The target is a PTS EIIA type-1 domain-containing protein from Enterococcus columbae, and the sequence used here may represent a single domain of it. The binding site lies mainly on a group of beta strands and the loops beside them.

Target sequence: MGKGIAVKPTAGVVYAPFDGKVTALLPSKHAIDLTNNQGVGLLIHIGKDTVELNGNHFEAYVSLNQLVKKGDKLLSFDIDQLVSEGYTVTTPIIITNTAEYSAVTFEDGNIKIEV

The starting design was an 86-residue minibinder that approached this site with a beta sheet and a helix.

Starting sequence: MDFDIEVDLLRRVEEGGEEKSFFHAFVYDEDDDIVFTASVLAIISRGRLRVRMGDQEFPDVDYSKYRGDFRRIREEIVRRVREKLQ

Predicted complex (target, then binder):
Amino acid sequence: MGKGIAVKPTAGVVYAPFDGKVTALLPSKHAIDLTNNQGVGLLIHIGKDTVELNGNHFEAYVSLNQLVKKGDKLLSFDIDQLVSEGYTVTTPIIITNTAEYSAVTFEDGNIKIEV
Amino acid sequence: MDFDIEVDLLRRVEEGGEEKSFFHAFVYDEDDDIVFTASVLAIISRGRLRVRMGDQEFPDVDYSKYRGDFRRIREEIVRRVREKLQ
Repeated sequence: MGKGIAVKPTAGVVYAPFDGKVTALLPSKHAIDLTNNQGVGLLIHIGKDTVELNGNHFEAYVSLNQLVKKGDKLLSFDIDQLVSEGYTVTTPIIITNTAEYSAVTFEDGNIKIEV
Repeated sequence: MDFDIEVDLLRRVEEGGEEKSFFHAFVYDEDDDIVFTASVLAIISRGRLRVRMGDQEFPDVDYSKYRGDFRRIREEIVRRVREKLQ
């Protein structure tokens, strides 16, 4: 079982909460995954449906595979602009561990779900 | 109940003749409140797709009200992952 929280940001900047590596940066710069040297991942996803903006109102200060230190600036986004365009800015922050997958199997058109 | 589901490809890795694609799914209720998220690992090996999923729960959500919905939601996540891999 993984864990998440959802926060409502009051400032449009995301800083690295720990030392690690950028293991995903989505093309629209609205989501970033950091993984520390113990294999713990942190996924930060800004807003709902903000991929639709195609990077508008988002800036990235890091690149995929870049090593970062705690406190490094990762992303910025324009809260007022997002809200004015009808987007929520509620941001899921999700702890991901590589060993926590439950099996859902799809094989030859069949879906099997194992708990 | 109707859910709004976003599925994002995070990264893809080829390793030992297997293609591993890492997705994340975000599940929202009708009020755009987050219900849960899921880490999704899709593995293609020898032309066969296998999907593994790990859920993340949120402490302020009352999951008892979604009884019976999770299987359908997970099946839809798998369907969307399959579409994105084609």

All structures and binding outcomes described here were computed by a predictive model, not measured. Each variant was built on, and compared with, the baseline, meaning the best design up to that point. Substituted positions always belong to the binder.

## Variant 1: position 51

The first substitution was V to I at position 51, in the fourth strand, where valine grazed target V104, T105 and F106. Predicted binding was essentially unchanged, and the starting design remained the baseline. Isoleucine made the same glancing contacts, suggesting that its extra carbon had little to pack against.

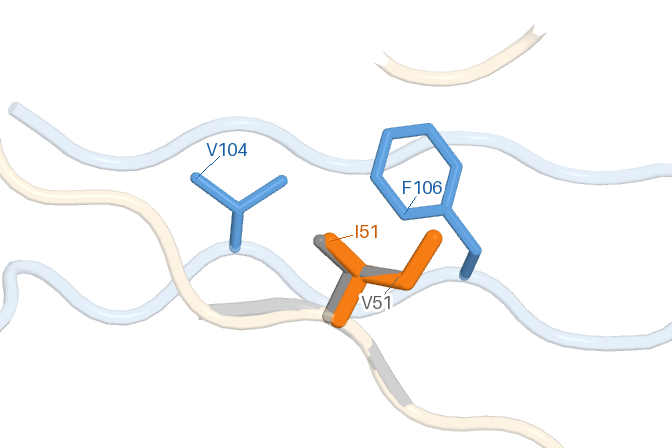
V to I at position 51 near target V104 and F106, with the old side chain gray, the new one orange and target residues blue. The close-ups each come from a single predicted structure, whose polar contacts are dashed; the text follows the consensus of the predictions, so the two can differ.

## Variant 2: position 56

Q to E at position 56 added a negative charge to a fourth-strand side chain lying against target G2, K3 and I94. The variant was expected to bind about as well as the baseline and was not kept. Glutamate, similar in shape, preserved the packing but formed no salt bridge with target K3.

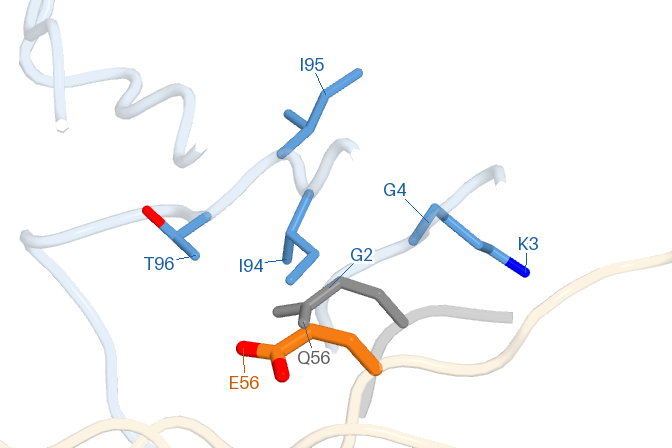
Q to E at position 56 beside target G2, K3 and I94.

## Variant 3: position 78

In the helix, V to I at position 78 enlarged a residue resting on target F106. By the model, binding was no more likely, so the baseline stood. Isoleucine left that contact and only brushed target V104, implying that the original packing mattered little.

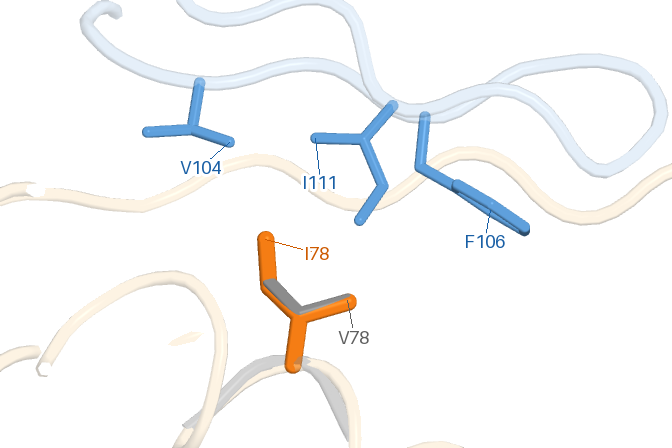
V to I at position 78 near target V104, F106 and I111.

## Variant 4: position 28

Y to K at position 28 replaced a second-strand aromatic ring that packed against target K48. The variant was far less likely to bind, by the model, and was discarded. No reliable bound arrangement emerged. Lysine probably both removed a flat packing surface and brought a repelling charge toward target K48.

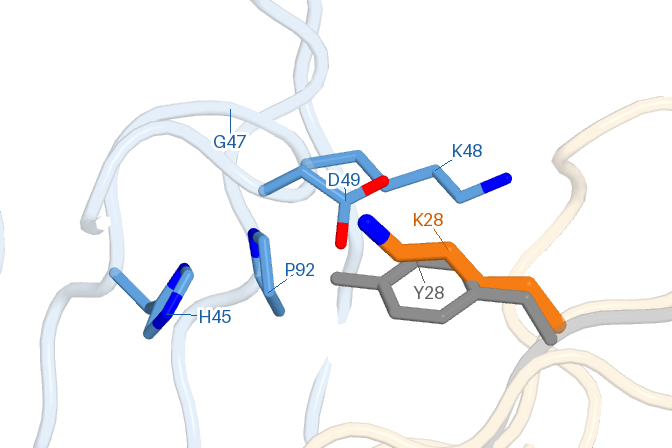
Y to K at position 28, with target H45, K48 and P92.

## Variant 5: position 82

R to E at position 82 reversed the charge of a helix residue that leaned on target F106. Expected binding strength hardly moved, and the baseline was retained. Glutamate made only faint contact with that residue, and binder L10 slipped off target L43. This part of the helix again seemed peripheral.

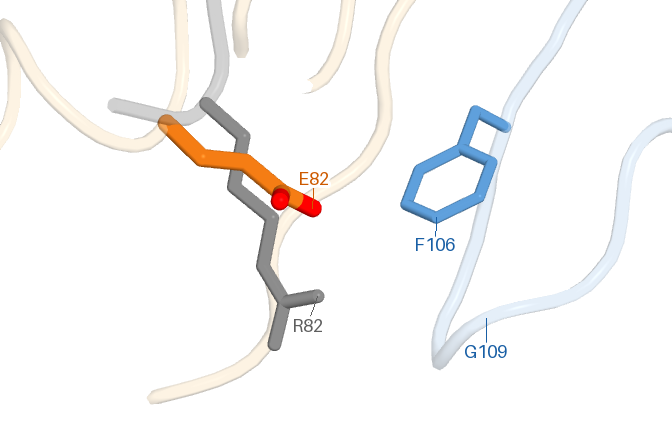
R to E at position 82 near target F106 and G109.

## Variant 6: position 8

D to E at position 8 lengthened a first-strand acid that packed on target L26 and hydrogen-bonded to target H45. The result was expected to be a stronger binder and became the baseline. Glutamate kept both interactions while adding packing and a hydrogen bond with target H30. The extra methylene apparently let the carboxylate bridge the histidines.

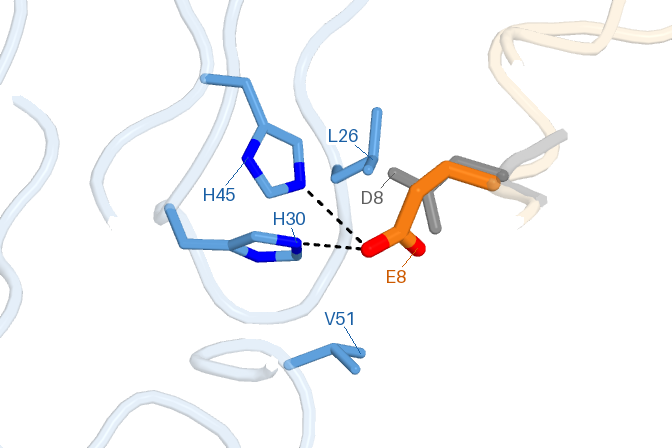
D to E at position 8 among target L26, H30 and H45.

## Variant 7: position 51

V to I at position 51 was tried on the new baseline, where valine packed on target F106 and shared a backbone hydrogen bond with target T105. The model found binding about equally likely, and the substitution was not kept. Isoleucine had no stable contact, while binder R52 and E75 lost touch with target E114 and I111, respectively. These outlying interactions appeared dispensable.

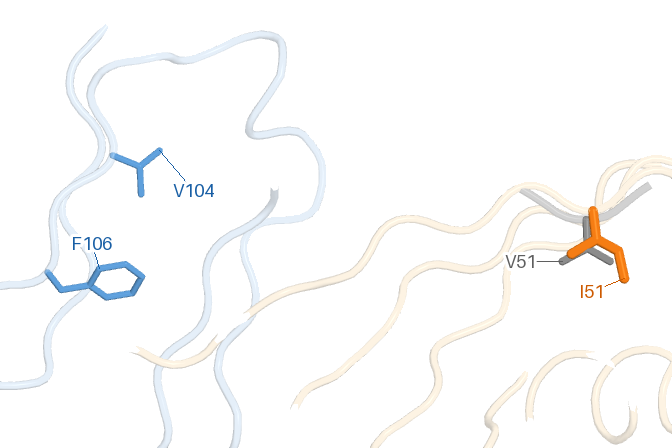
V to I at position 51 beside target V104 and F106.

## Variant 8: positions 4, 10, 50 and 52

This variant combined D to Y at position 4, L to V at position 10, R to V at position 50 and R to K at position 52. Binder D4 had formed a salt bridge with target K48, and L10 had packed on target L43. Binder R50 had lain against target T105 and E107, while R52 bonded to the target's V104 backbone and E114.

The combination was expected to be a weaker binder and was dropped. Tyrosine hydrogen-bonded to target D49 but gave up the salt bridge, and binder V10 no longer reached target L43. Binder V50 grazed target F106, and K52 moved onto target Y101. The salt bridge from binder R11 to target D33 also disappeared. Several losses may have contributed.

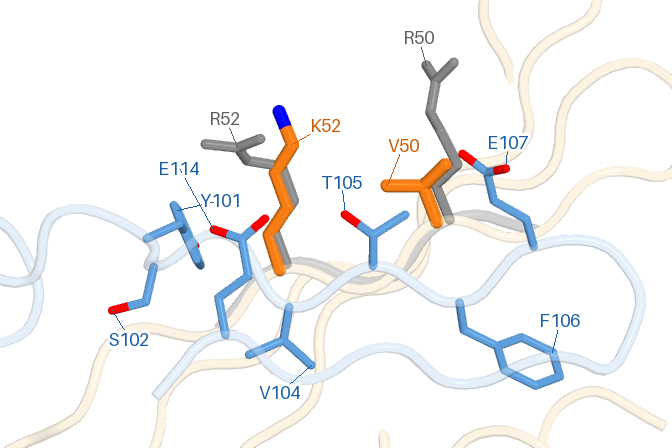
R to K at position 52 and R to V at position 50 near target Y101, F106 and E114.

## Variant 9: positions 39, 48, 53 and 58

The substitutions were S to N at position 39, R to F at position 48, M to Y at position 53 and F to Y at position 58. In that order, the original residues packed on target Y101, skimmed target E107 and D108, paired with the target's S102 backbone, and covered target G4, I5, A6 and I94.

Binding was much less likely, by the model, and the baseline held. Binder N39 and Y53 kept their partners, F48 had none, and Y58 traded target I94 for P92. A hydroxyl may have suited that nonpolar patch poorly, but these contacts did not readily explain so large a decline.

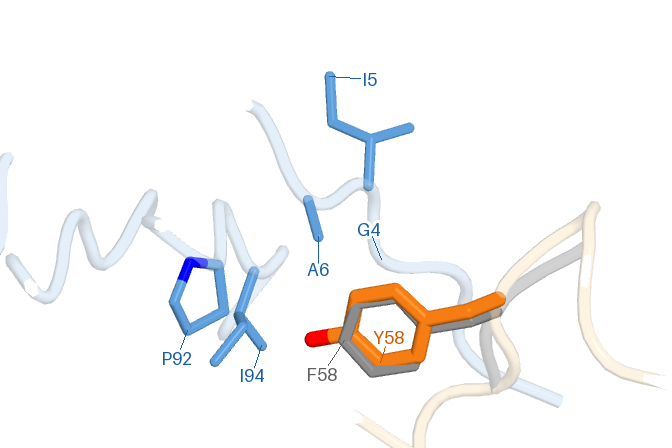
F to Y at position 58 over target G4, I5, A6, P92 and I94.

## Variant 10: positions 9, 10, 41 and 78

L to V at positions 9 and 10 accompanied L to F at position 41 and V to N at position 78. The old residues had brushed target L26 and packed on target L43, Y101 and F106, respectively. A weaker binder was expected, and the set was rejected. Binder V9 still brushed target L26, but F41 and N78 made no lasting contact. As in variant 8, binder V10 fell short of target L43, a plausible but unisolated cause.

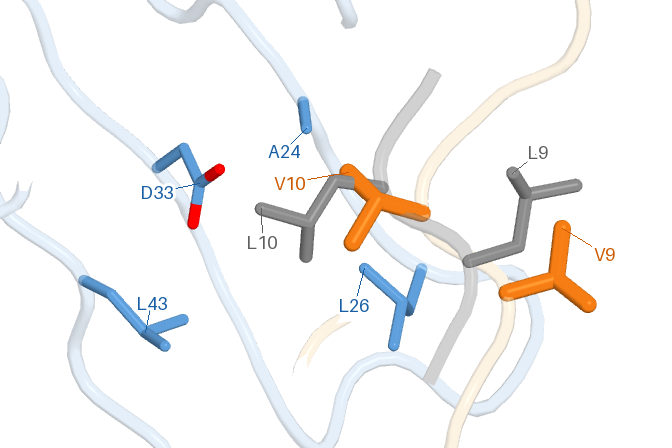
L to V at positions 9 and 10 near target A24, L26, D33 and L43.

## Variant 11: position 28

Y to W at position 28 enlarged the ring lying against target K48. This variant was more likely to bind, by the model, and took over as the baseline. Tryptophan retained that contact and extended across target G47, T90 and P92, while binder I34 also settled on target P92. The broader packing apparently outweighed the loss of hydrogen bonds from binder E6 and V51. Together with variant 4, this suggested a preference for a wide, uncharged ring.

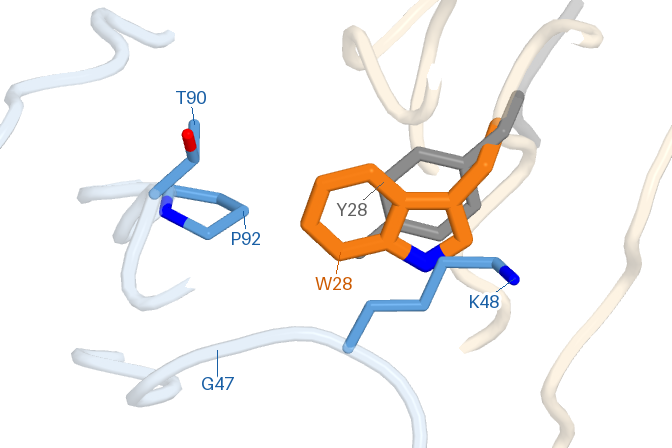
Y to W at position 28 among target G47, K48, T90 and P92.

## Variant 12: position 24

H to V at position 24 shortened a second-strand residue that packed on target L43 and I94. The variant was expected to be a weaker binder and was set aside. Valine reached only target L43. New hydrogen bonds to the target backbone, from binder S39, V51 and M53, seemingly did not make up for losing the histidine's fit.

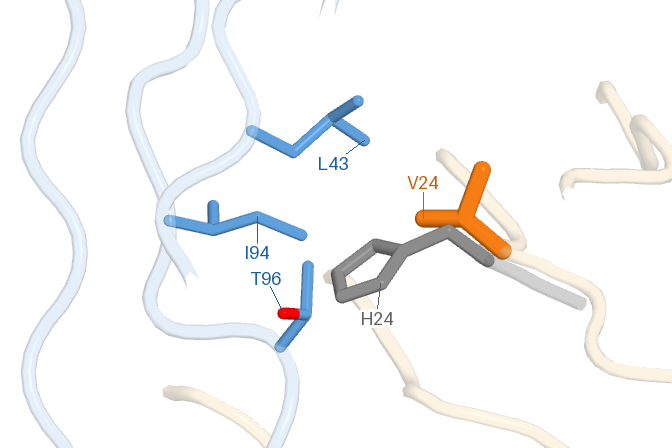
H to V at position 24 beside target L43, I94 and T96.

## Variant 13: position 9

L to K at position 9 put a charge on a first-strand residue that only skirted target L26. The predicted likelihood of binding stayed level, leaving the baseline in place. Lysine was equally aloof, probably because this side chain pointed away from the interface.

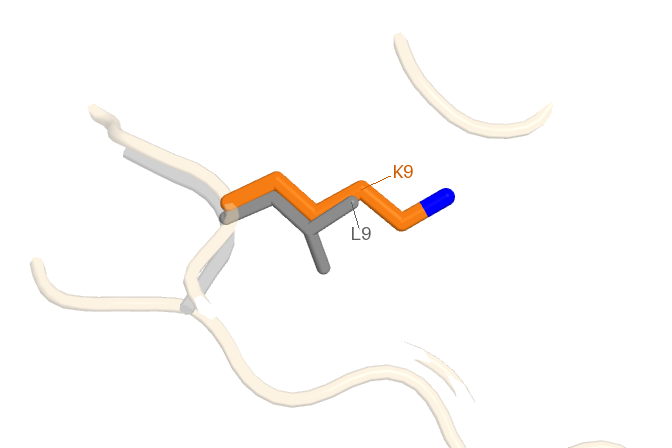
L to K at position 9, with no target residue near enough to draw.

## Variant 14: positions 51, 53, 54 and 56

The fourth strand received V to I at position 51, M to G at position 53, G to Q at position 54 and Q to N at position 56. Binder V51 had no stable partner, M53 and G54 grazed target V104 and E100, respectively, and Q56 packed on target G2, K3 and I94.

The model pointed to a stronger binder, and all four substitutions entered the baseline. Binder I51 and G53 made no lasting contact, Q54 packed on target M1, and N56 kept target G2 and I94. A better fit to the target's N-terminus was one possible reason, though no single substitution could be credited.

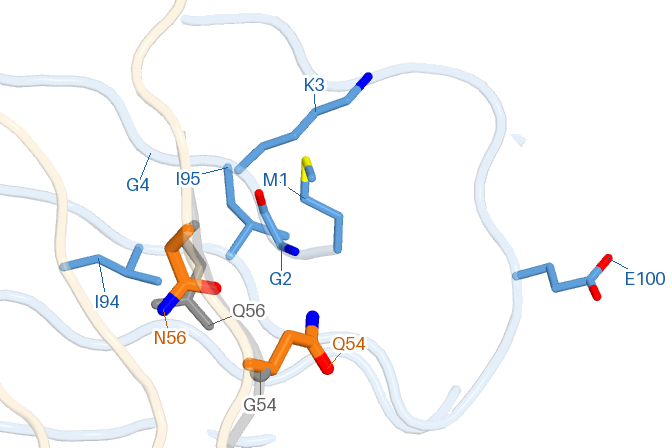
Q to N at position 56 and G to Q at position 54 near target M1, G2 and I94.

## Variant 15: position 24

H to F at position 24 placed a larger, nonpolar ring where histidine met target L43 and I94. A far weaker binder was expected, so histidine stayed. Phenylalanine kept both contacts and added target T96, but binder E6, Q54 and N56 lost their packing on target K48, M1 and G2, respectively. Its bulk may have disturbed the seating of the sheet. Since valine also fared poorly, the site seemed to favor histidine's intermediate size or its polarity.

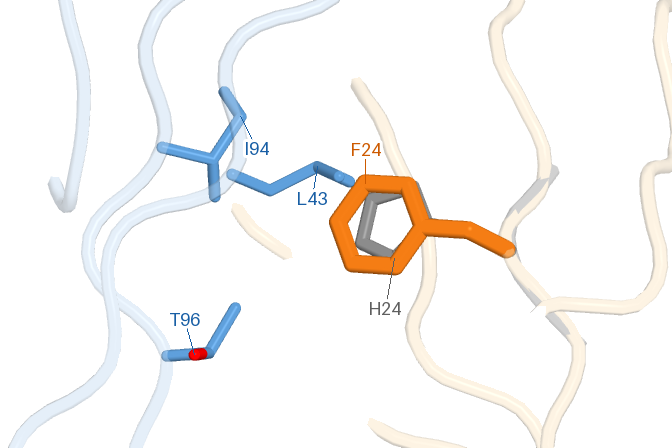
H to F at position 24 near target L43, I94 and T96, with the old binder overlaid on the new pose.

## Variant 16: positions 11, 37, 54 and 58

R to L at position 11 was joined by T to Y at position 37, Q to M at position 54 and F to Y at position 58. Binder R11 had formed a salt bridge with target D33. Binder T37 had packed on target I94, Q54 on target M1, and F58 on target G4, I5, A6 and P92.

By the model, binding became far less likely, and none was kept. The salt bridge vanished, binder M54 left target M1, and Y58 shifted toward target I94. Binder Y37 spread over target L43 and I94, while L10 and H24 lost contacts there. Crowding and the lost charge pair were both plausible causes.

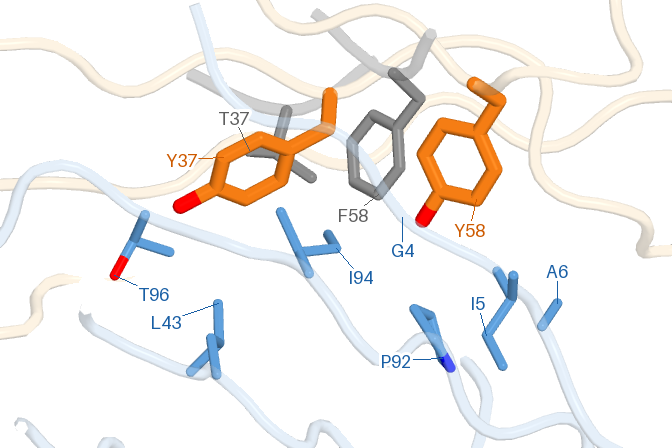
F to Y at position 58 and T to Y at position 37 near target I5, L43 and I94.

## Variant 17: position 22

F to H at position 22 altered a second-strand residue with no consistent target contact. The variant was expected to be neither stronger nor weaker as a binder, and the baseline remained. Histidine likewise stayed clear of the target, which probably explained the indifference.

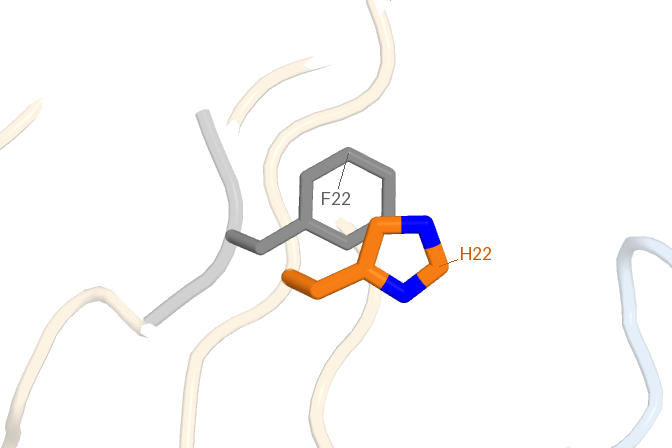
F to H at position 22, with no target residue close enough to show.

## Variant 18: positions 6, 8, 26 and 59

This variant carried E to A at position 6, E to R at position 8, F to M at position 26 and P to K at position 59. Binder E6 had contacted target K48 and the D49 backbone, and E8 had bridged target H30 and H45. Binder F26 had packed on target H45 and P92, while P59 skimmed target G4.

The design was expected to be a much weaker binder and was abandoned. The binder shifted on the target: A6 and K59 had no stable partners, R8 left the histidines for target V51, and W28 lost target P92, although M26 preserved the old contacts. Losing the carboxylate bridge was a likely contributor.

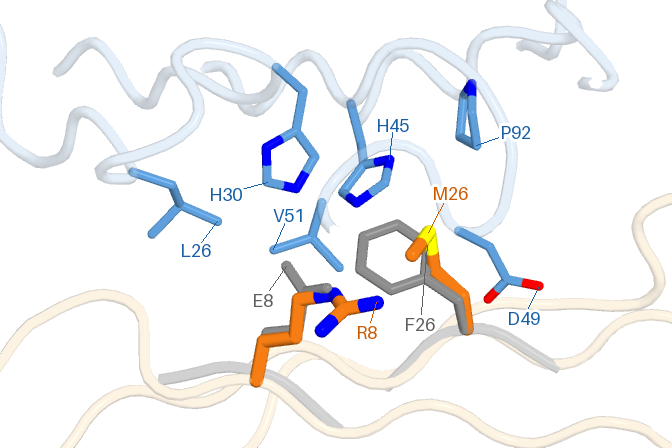
E to R at position 8 and F to M at position 26 near target H30, H45, V51 and P92, with the old binder overlaid on the new pose.

## Variant 19: positions 11, 26, 32 and 37

R to H at position 11 came with F to T at position 26, D to T at position 32 and T to L at position 37. Binder R11 and D32 had formed salt bridges with target D33 and K48, respectively. Binder F26 had rested on target H45 and P92, and T37 on target I94.

The variant was far less likely to bind, by the model, and was not adopted. No dependable complex was predicted. Removing charge pairs and a central aromatic ring together may have left too little to orient the binder.

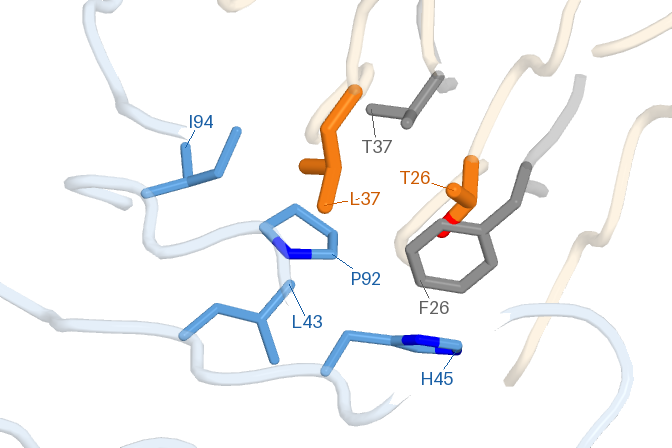
F to T at position 26 and T to L at position 37, with target L43, H45, P92 and I94.

## The final design and the target's preferences

The best design was variant 14, carrying E8, W28, I51, G53, Q54 and N56. It was expected to be a far stronger binder than the starting design, and its interface was predicted with confidence.

Final sequence: MDFDIEVELLRRVEEGGEEKSFFHAFVWDEDDDIVFTASVLAIISRGRLRIRGQDNEFPDVDYSKYRGDFRRIREEIVRRVREKLQ

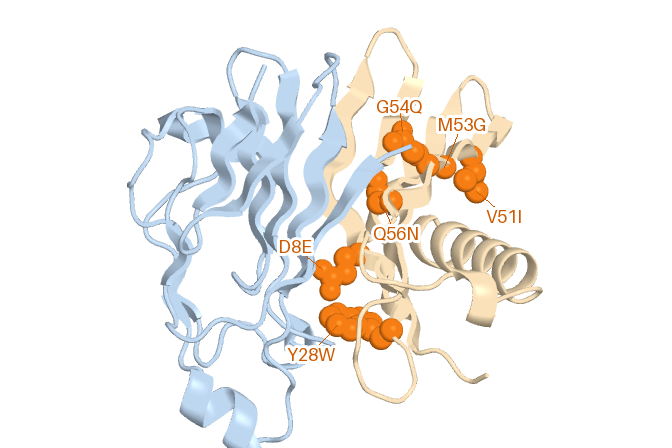
The final complex, with the target pale blue, the binder pale orange and side chains differing from the start as orange spheres.

The predictions most clearly favored three binder residues: glutamate at position 8, long enough to bridge target H30 and H45; tryptophan at position 28, broad enough to span target K48 to P92; and histidine at position 24, fitted against target L43 and I94.

Around them, the favored design used binder L10, F26, T37 and F58 to cover the largely nonpolar surface around target L43, P92, I94 and I5. Binder D4 and D32 paired with target K48, and binder R11 with target D33, while binder positions 54 to 57 lay along the target's N-terminus, held partly by backbone hydrogen bonds. Support for these features came mostly from contacts and combined substitutions, so their individual importance remained uncertain.

The predictions argued against lysine at position 28 and valine or phenylalanine at position 24. More tentatively, they disfavored arginine at position 8, valine at position 10, tyrosine at position 58 and removal of the salt bridges. Single substitutions at positions 9, 22, 51, 56, 78 and 82 made little difference to predicted binding.